Interviewer: The target is arsenate reductase: MNSPGDTMKTPPHVLFVCVKNGGKSQMAAGLMNNIAGDSVDVASGGTKPGTSLNQLSVDSLAELGIDISEGSPKPVTPADLEAADVVVTLGREAKVHAPDGTRLETWDTDEPSERGIDGIERMRLVRDDISERVKDLLSRLQS

The starting nanobody is: DVQLVESGGGLVQPGGSLRLSCAASESISSVYLIAWYRQGPGEQRELVAVIRKDEKAFYADSVKGRFTISRDNAKNMVYLLMSNLRPEDTAVYYCNRSRNGPWGQGTQVTVSS

This is the structural model for those sequences.
Amino acid sequence: MNSPGDTMKTPPHVLFVCVKNGGKSQMAAGLMNNIAGDSVDVASGGTKPGTSLNQLSVDSLAELGIDISEGSPKPVTPADLEAADVVVTLGREAKVHAPDGTRLETWDTDEPSERGIDGIERMRLVRDDISERVKDLLSRLQS
Amino acid sequence: DVQLVESGGGLVQPGGSLRLSCAASESISSVYLIAWYRQGPGEQRELVAVIRKDEKAFYADSVKGRFTISRDNAKNMVYLLMSNLRPEDTAVYYCNRSRNGPWGQGTQVTVSS
């Protein structure tokens, strides 16, 4: 009956990290916020942030009614890592040093381009893979 | 702070058509997306259709080919043209910028067999 945010405790804070913070981590944060709302605190960042969002990522989420278009790439800071209860890196290239006691997960997300799928079709598959992982993580946080 | 008000619902026979309207209190020209949702009796609210500010649209599989979403930024309106209606389309319909609310009162569509 009670959600994580219904009692006197604060919602868990989840930080999604990728290299550029223009695609995968922005999508993960948008998907988690859409599903969980105020039950979690969600942020994202990049280890080497780019300058703009990946338009295919924005478009693929728009198909689901999720609007991430006002976001922008930003760096992950030590303060971000210290504030997070869970840090999730998407892909093997994004590396962070999480503080002691902070849960760190690495998601080796699907890369459909390795089998010749590109464009919006690729991004839909990437989105859907991330969505399933987000749902799984949420179920573990809300137990 | 854009408020959205739904209208145009009613009772219709299977195979019929209705056009729903979503009137905005302020300009929607810069609003990236607006969507229609619906909630049937005892069901969770579900996404029906999305319209982006560049007028590209997306639809739930259950309504694809039968429903058309459009927006008129000059009039601050979003429309949902529903064709070939089925009893399963019976629901309260809502328009919103976000699935998380706040929600208006919605507009009831009843498709009676």

Where do they meet?

Designer: Mainly along a target helix carrying V58, D59, A62, E63 and L64, and the following loop with G65, D67 and S69. From the nanobody, numbered sequentially, come Y32 and L33 in CDR1, L47 in the framework, and R52 and F58 in CDR2. All structures and outcomes here are computer predictions, not measurements.

Interviewer: Each variant is compared with the parent, the best design so far. What does the replacement K56→R do in CDR2?

Designer: It gives a predicted loss. The lysine has no steady contact with the target, and with arginine the binder cannot be placed reliably. The contacts don't explain why.

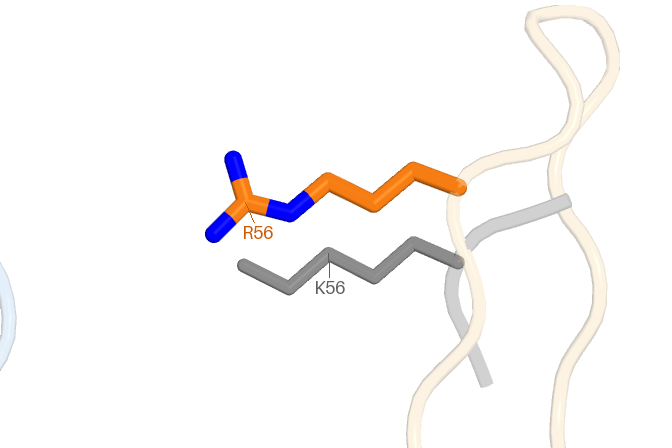
K56→R, with no target residue near enough to draw; close-ups show old side chains in gray, new ones in orange and target residues in blue. Dashes in these pictures mark polar contacts in a single prediction; only those that persist from model to model count as bonds in the text.

Interviewer: And L33→E, in CDR1?

Designer: The modelled interaction gets weaker. Leucine rests against the target's A62, G65 and D67, while glutamate leaves the docking uncertain. A carboxylate probably suits neither the small nonpolar surface nor the nearby aspartate.

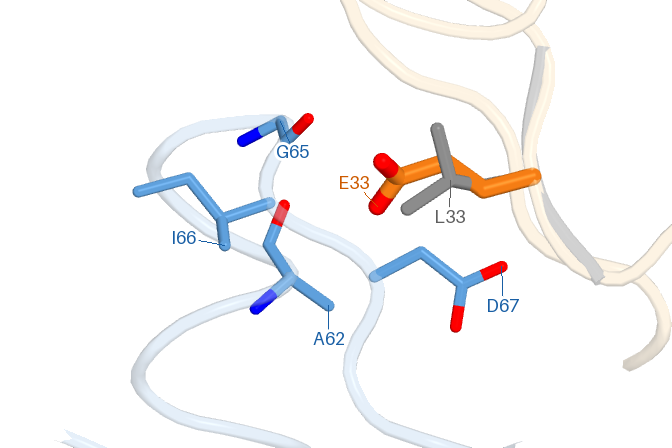
L33→E overlaid on the parent's pose, beside target A62, G65, I66 and D67.

Interviewer: What about F58→Y, in CDR2?

Designer: That brings a large predicted gain, and it becomes the parent. Phenylalanine lies against the target's E63, and tyrosine touches A62 as well. Its hydroxyl may suit this acidic surface, though the contacts hardly explain so big a change.

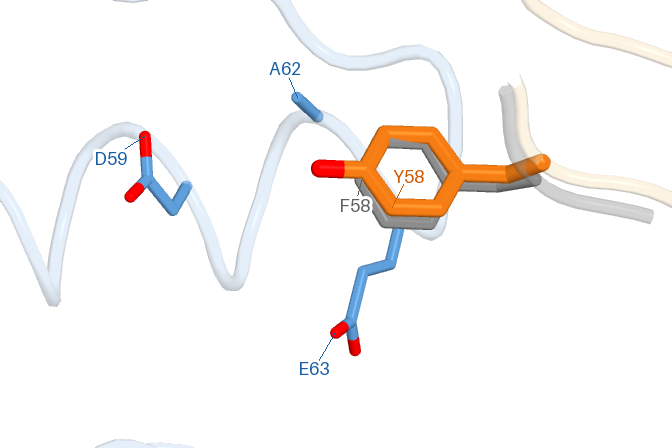
F58→Y with target D59, A62 and E63.

Interviewer: How does Y32→T fare in CDR1?

Designer: Predicted affinity falls sharply. The tyrosine spans the target's V58, A62, D67 and S69, and with threonine no dependable arrangement emerges. A short, branched side chain probably cannot cover that stretch.

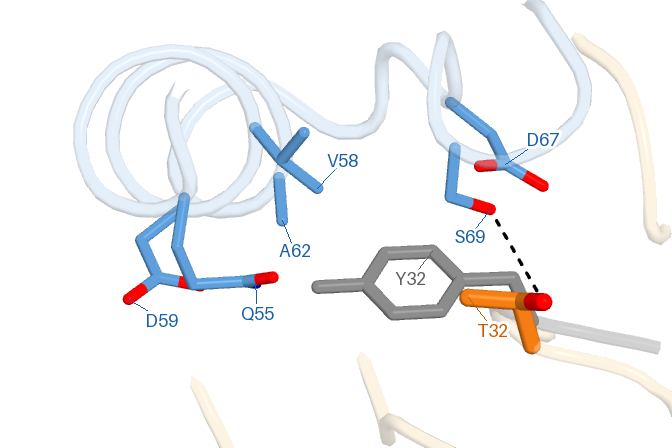
Y32→T among target Q55, V58, D59, A62, D67 and S69.

Interviewer: Suppose Y32→H comes together with L33→I?

Designer: The variant is expected to be a much weaker binder. Both original residues lean on the target's A62 and D67, and without them the complex is uncertain. Histidine is smaller than tyrosine and isoleucine branches earlier than leucine, so either could spoil the fit.

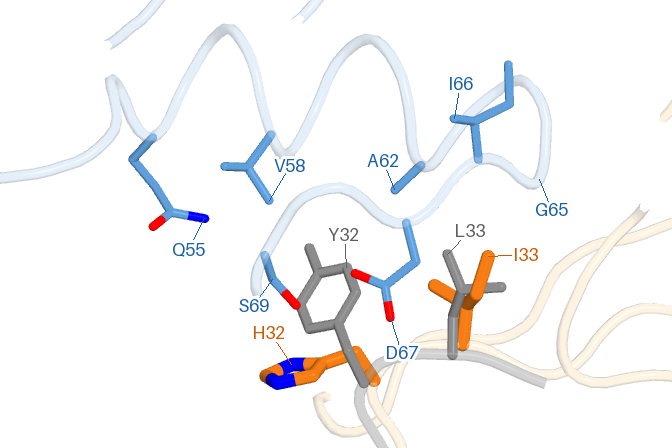
Y32→H and L33→I near target V58, A62, G65, D67 and S69.

Interviewer: What happens with Y58→W?

Designer: There is a large predicted loss. Tyrosine fits against the target's A62 and E63, whereas tryptophan yields no trustworthy placement. Its double ring may be too bulky beside the helix.

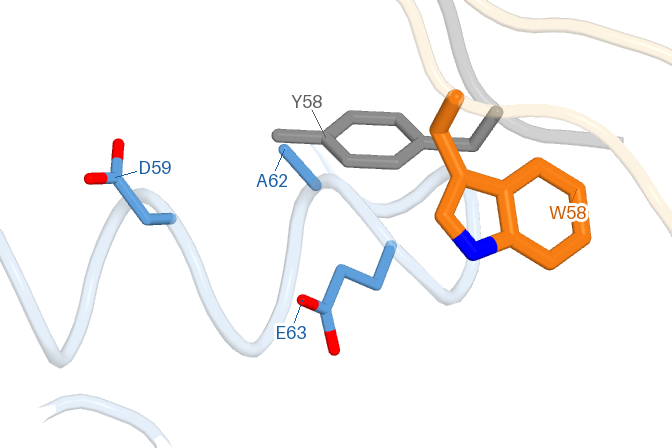
Y58→W with target D59, A62 and E63.

Interviewer: And Y58→D?

Designer: Predicted affinity is about the same, so tyrosine stays. Aspartate still touches the target's E63, bringing like charges close, but loses A62. The binder's V50 now sits against target G65, which may compensate. A ring at 58 appears dispensable.

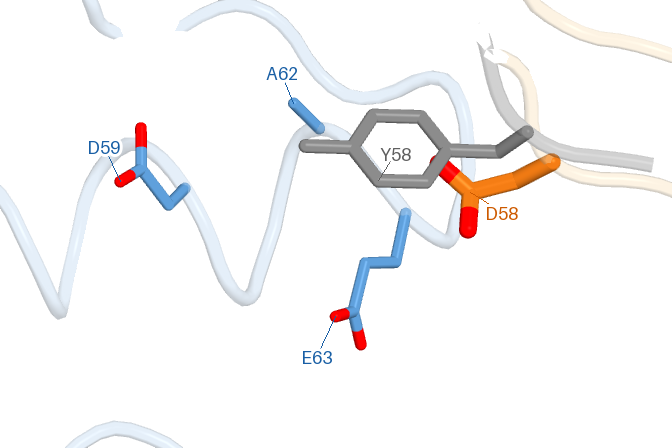
Y58→D with target D59, A62 and E63.

Interviewer: What comes of pairing L33→Y with R52→N in CDR2?

Designer: The modelled interaction gets much weaker. In the parent, leucine covers the target's helix-to-loop junction, and arginine touches its A62 and forms a salt bridge with its D59. The variant has no clear docking. Tyrosine might crowd the junction, but the two effects can't be separated.

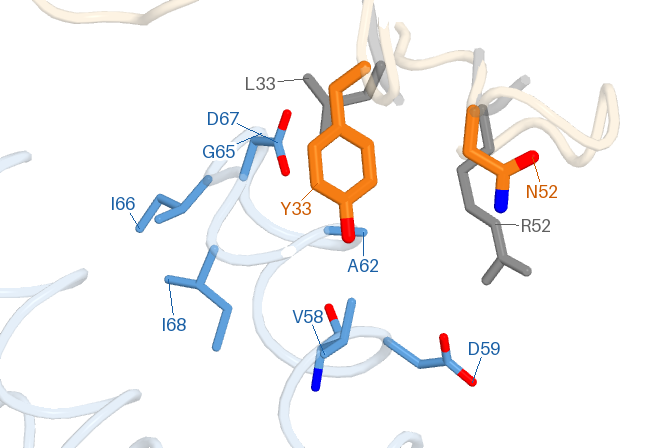
L33→Y and R52→N overlaid on the parent's pose, near target D59, A62, G65 and D67.

Interviewer: How about L33→V with V50→I, also in CDR2?

Designer: This pair is predicted to bind far more weakly. V50 only grazes the target's A62 and G65, which L33 also contacts, and the variant's position is unresolved. Added bulk at 50 apparently doesn't make up for a shorter 33, though either replacement could be responsible.

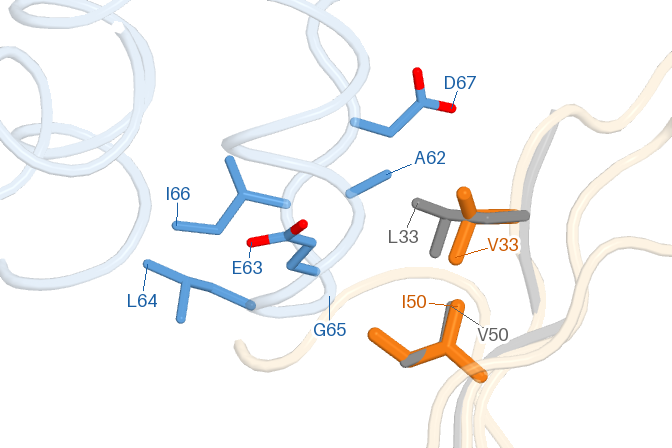
L33→V and V50→I overlaid on the parent's pose, along target A62 to D67.

Interviewer: What does L33→D do?

Designer: Predicted affinity drops steeply. Leucine's contacts with target A62, G65 and D67 give way to an uncertain complex. As with glutamate, the likely cost is burying an acid near another acid.

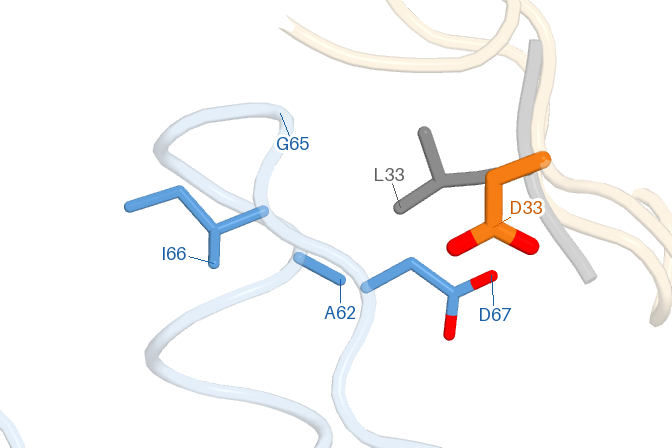
L33→D overlaid on the parent's pose, beside target A62, G65, I66 and D67.

Interviewer: Over in CDR3, what about N100→L?

Designer: The modelled interaction is essentially unchanged, and the parent stays. Asparagine hydrogen-bonds to the backbone of the target's N33 and N34, on another helix, while leucine merely brushes target N33 and G37. Those bonds seem to add little, perhaps because water makes equally good ones.

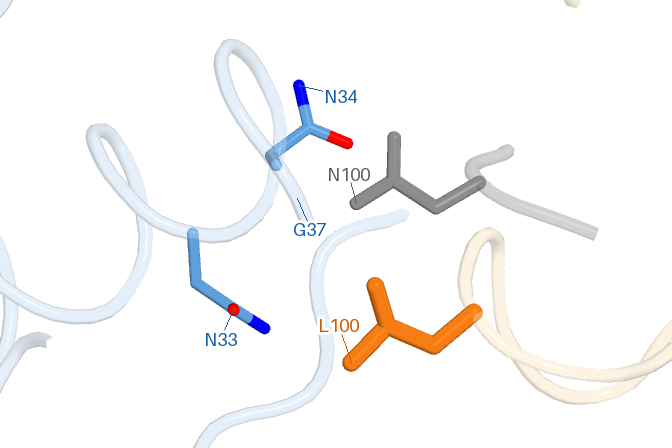
N100→L with target N33, N34 and G37.

Interviewer: And L33→N, back in the binder's CDR1?

Designer: It is expected to be a far weaker binder. Leucine's seat on target A62, G65 and D67 is lost, with no reliable arrangement in its place. Asparagine is neutral and similar in size, which suggests that polarity is a problem even without charge.

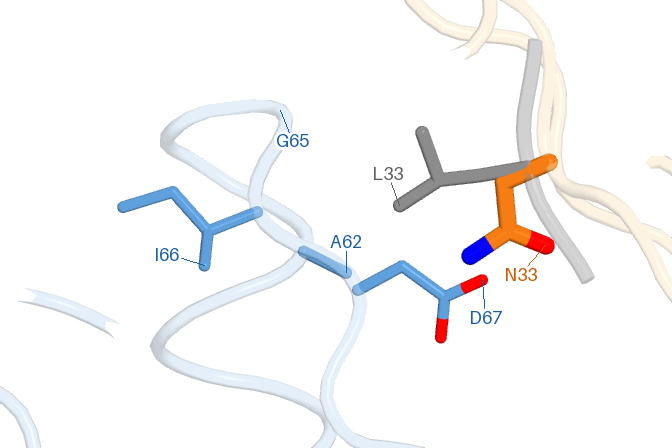
L33→N overlaid on the parent's pose, beside target A62, G65, I66 and D67.

Interviewer: What does R52→L give?

Designer: A predicted gain, making it the new parent. The salt bridge to the target's D59 disappears, while the contact with A62 remains. Leucine may cover that alanine's methyl group more economically, and exposed salt bridges often contribute little.

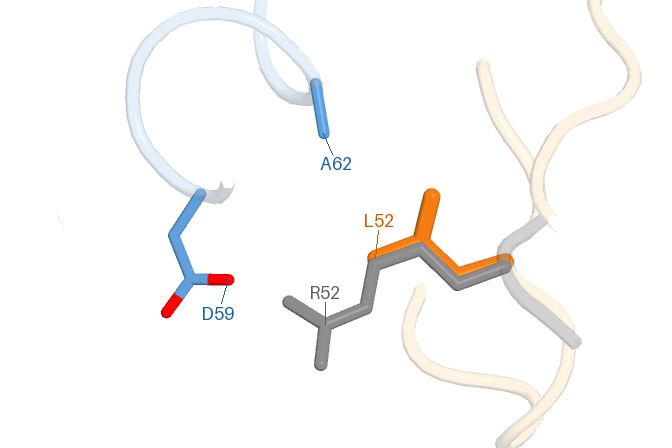
R52→L with target D59 and A62.

Interviewer: What if K56→R is combined with R99→V in CDR3?

Designer: The variant is predicted to bind more tightly, and both replacements carry forward. R56 forms a salt bridge with the target's D59, where lysine had no steady partner. Valine keeps arginine's contact with target N34, and the binder's Y58 slips off A62. The bridge may help, but K56→R alone was a predicted loss in the starting design, so context seems to matter and neither replacement can take the credit.

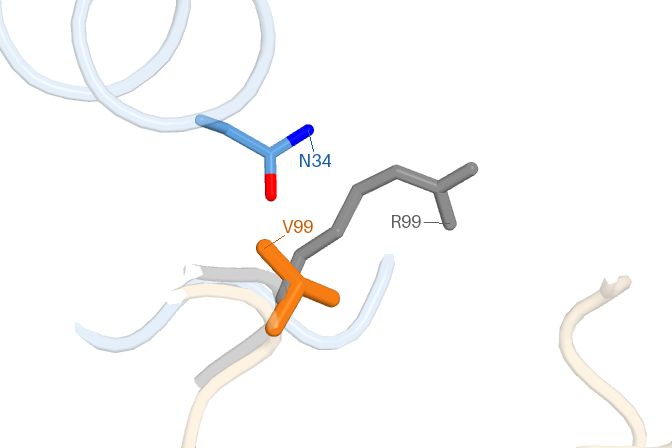
R99→V beside target N34.

Interviewer: From there, how does V99→E do?

Designer: Predicted affinity falls. Glutamate swaps valine's packing against the target's N34 for a hydrogen bond, and the binder's Y32 gains one to target D59. Those bonds may not repay the cost of stripping water from a carboxylate.

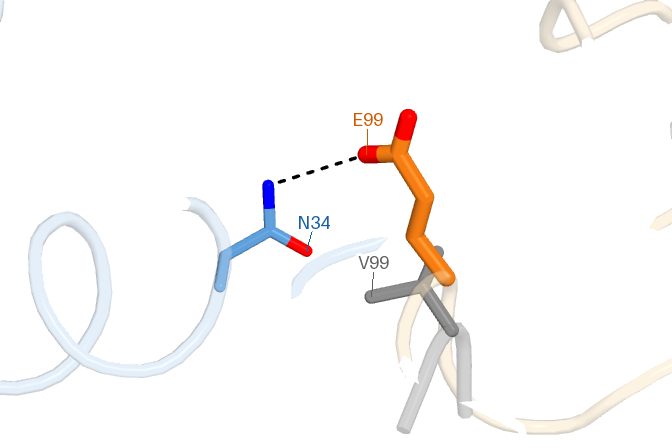
V99→E beside target N34.

Interviewer: What about Y32→F together with Y58→F?

Designer: There is no real predicted change, so both tyrosines stay. F32 keeps the contacts with target V58, A62, D67 and S69, and F58 keeps E63. Neither hydroxyl seems necessary in this parent, despite the earlier predicted gain from F58→Y.

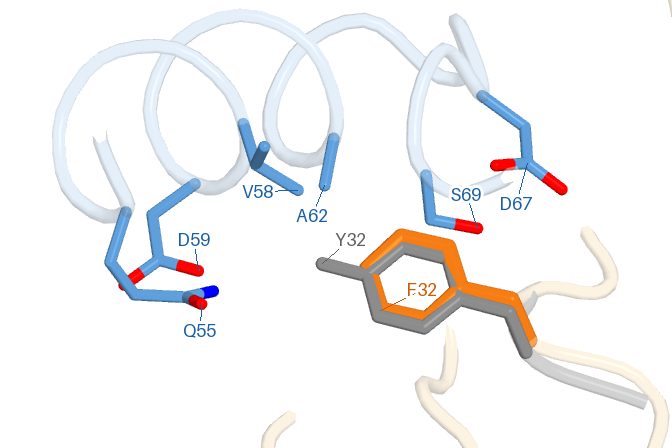
Y32→F among target Q55, V58, D59, A62, D67 and S69.

Interviewer: And L33→A?

Designer: The modelled interaction weakens greatly. Where leucine reaches the target's A62, G65 and D67, alanine leaves the binder without a convincing placement. Being nonpolar is apparently not enough without the length to fill that space.

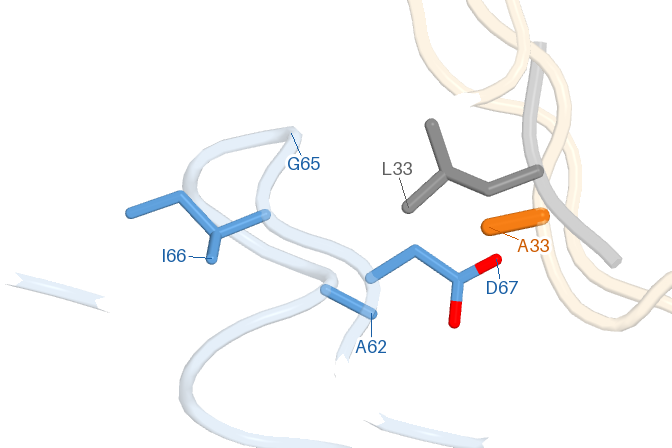
L33→A beside target A62, G65, I66 and D67.

Interviewer: Which design comes out best overall?

Designer: The one carrying R52→L, K56→R, F58→Y and R99→V. It has a confidently modelled interface and is predicted to bind far more tightly than the start: DVQLVESGGGLVQPGGSLRLSCAASESISSVYLIAWYRQGPGEQRELVAVILKDERAYYADSVKGRFTISRDNAKNMVYLLMSNLRPEDTAVYYCNRSVNGPWGQGTQVTVSS

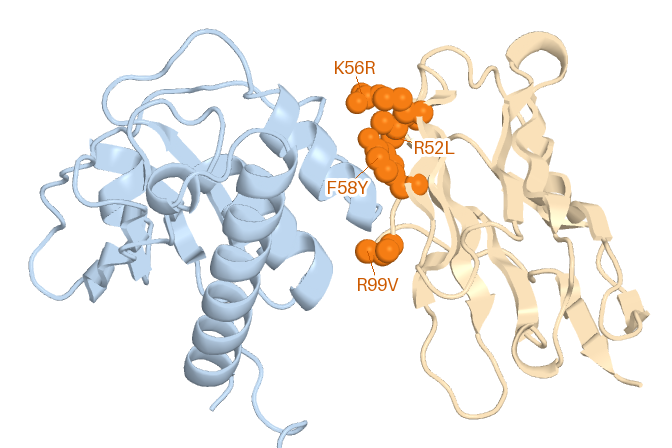
The final complex, with the target in pale blue, the binder in pale orange and side chains that differ from the start as orange spheres.

Interviewer: So what does this target want from a binder?

Designer: The predictions favor nonpolar cover over its A62 and the adjoining loop. Binder position 32 wants a broad aromatic ring, tyrosine or phenylalanine, across target V58, A62, D67 and S69. Position 33 wants leucine against A62, G65 and D67, since every variant that replaces it is a predicted loss. The binder's L47, never varied, rests on target L64 and G65, and at 52 leucine is favored over arginine on A62.

Around that core, the favored combination has arginine at 56 paired with target D59 and valine at 99 against target N34. Position 58 meets target E63 and is more tolerant, with tyrosine a sound choice. At 100, asparagine bonds to the backbone of target N33, though leucine did about as well in an earlier parent.

The predictions argue against acidic, polar or very small residues at 33, threonine at 32, tryptophan at 58 and glutamate at 99. They also caution against assuming that an extra hydrogen bond or salt bridge makes a better design.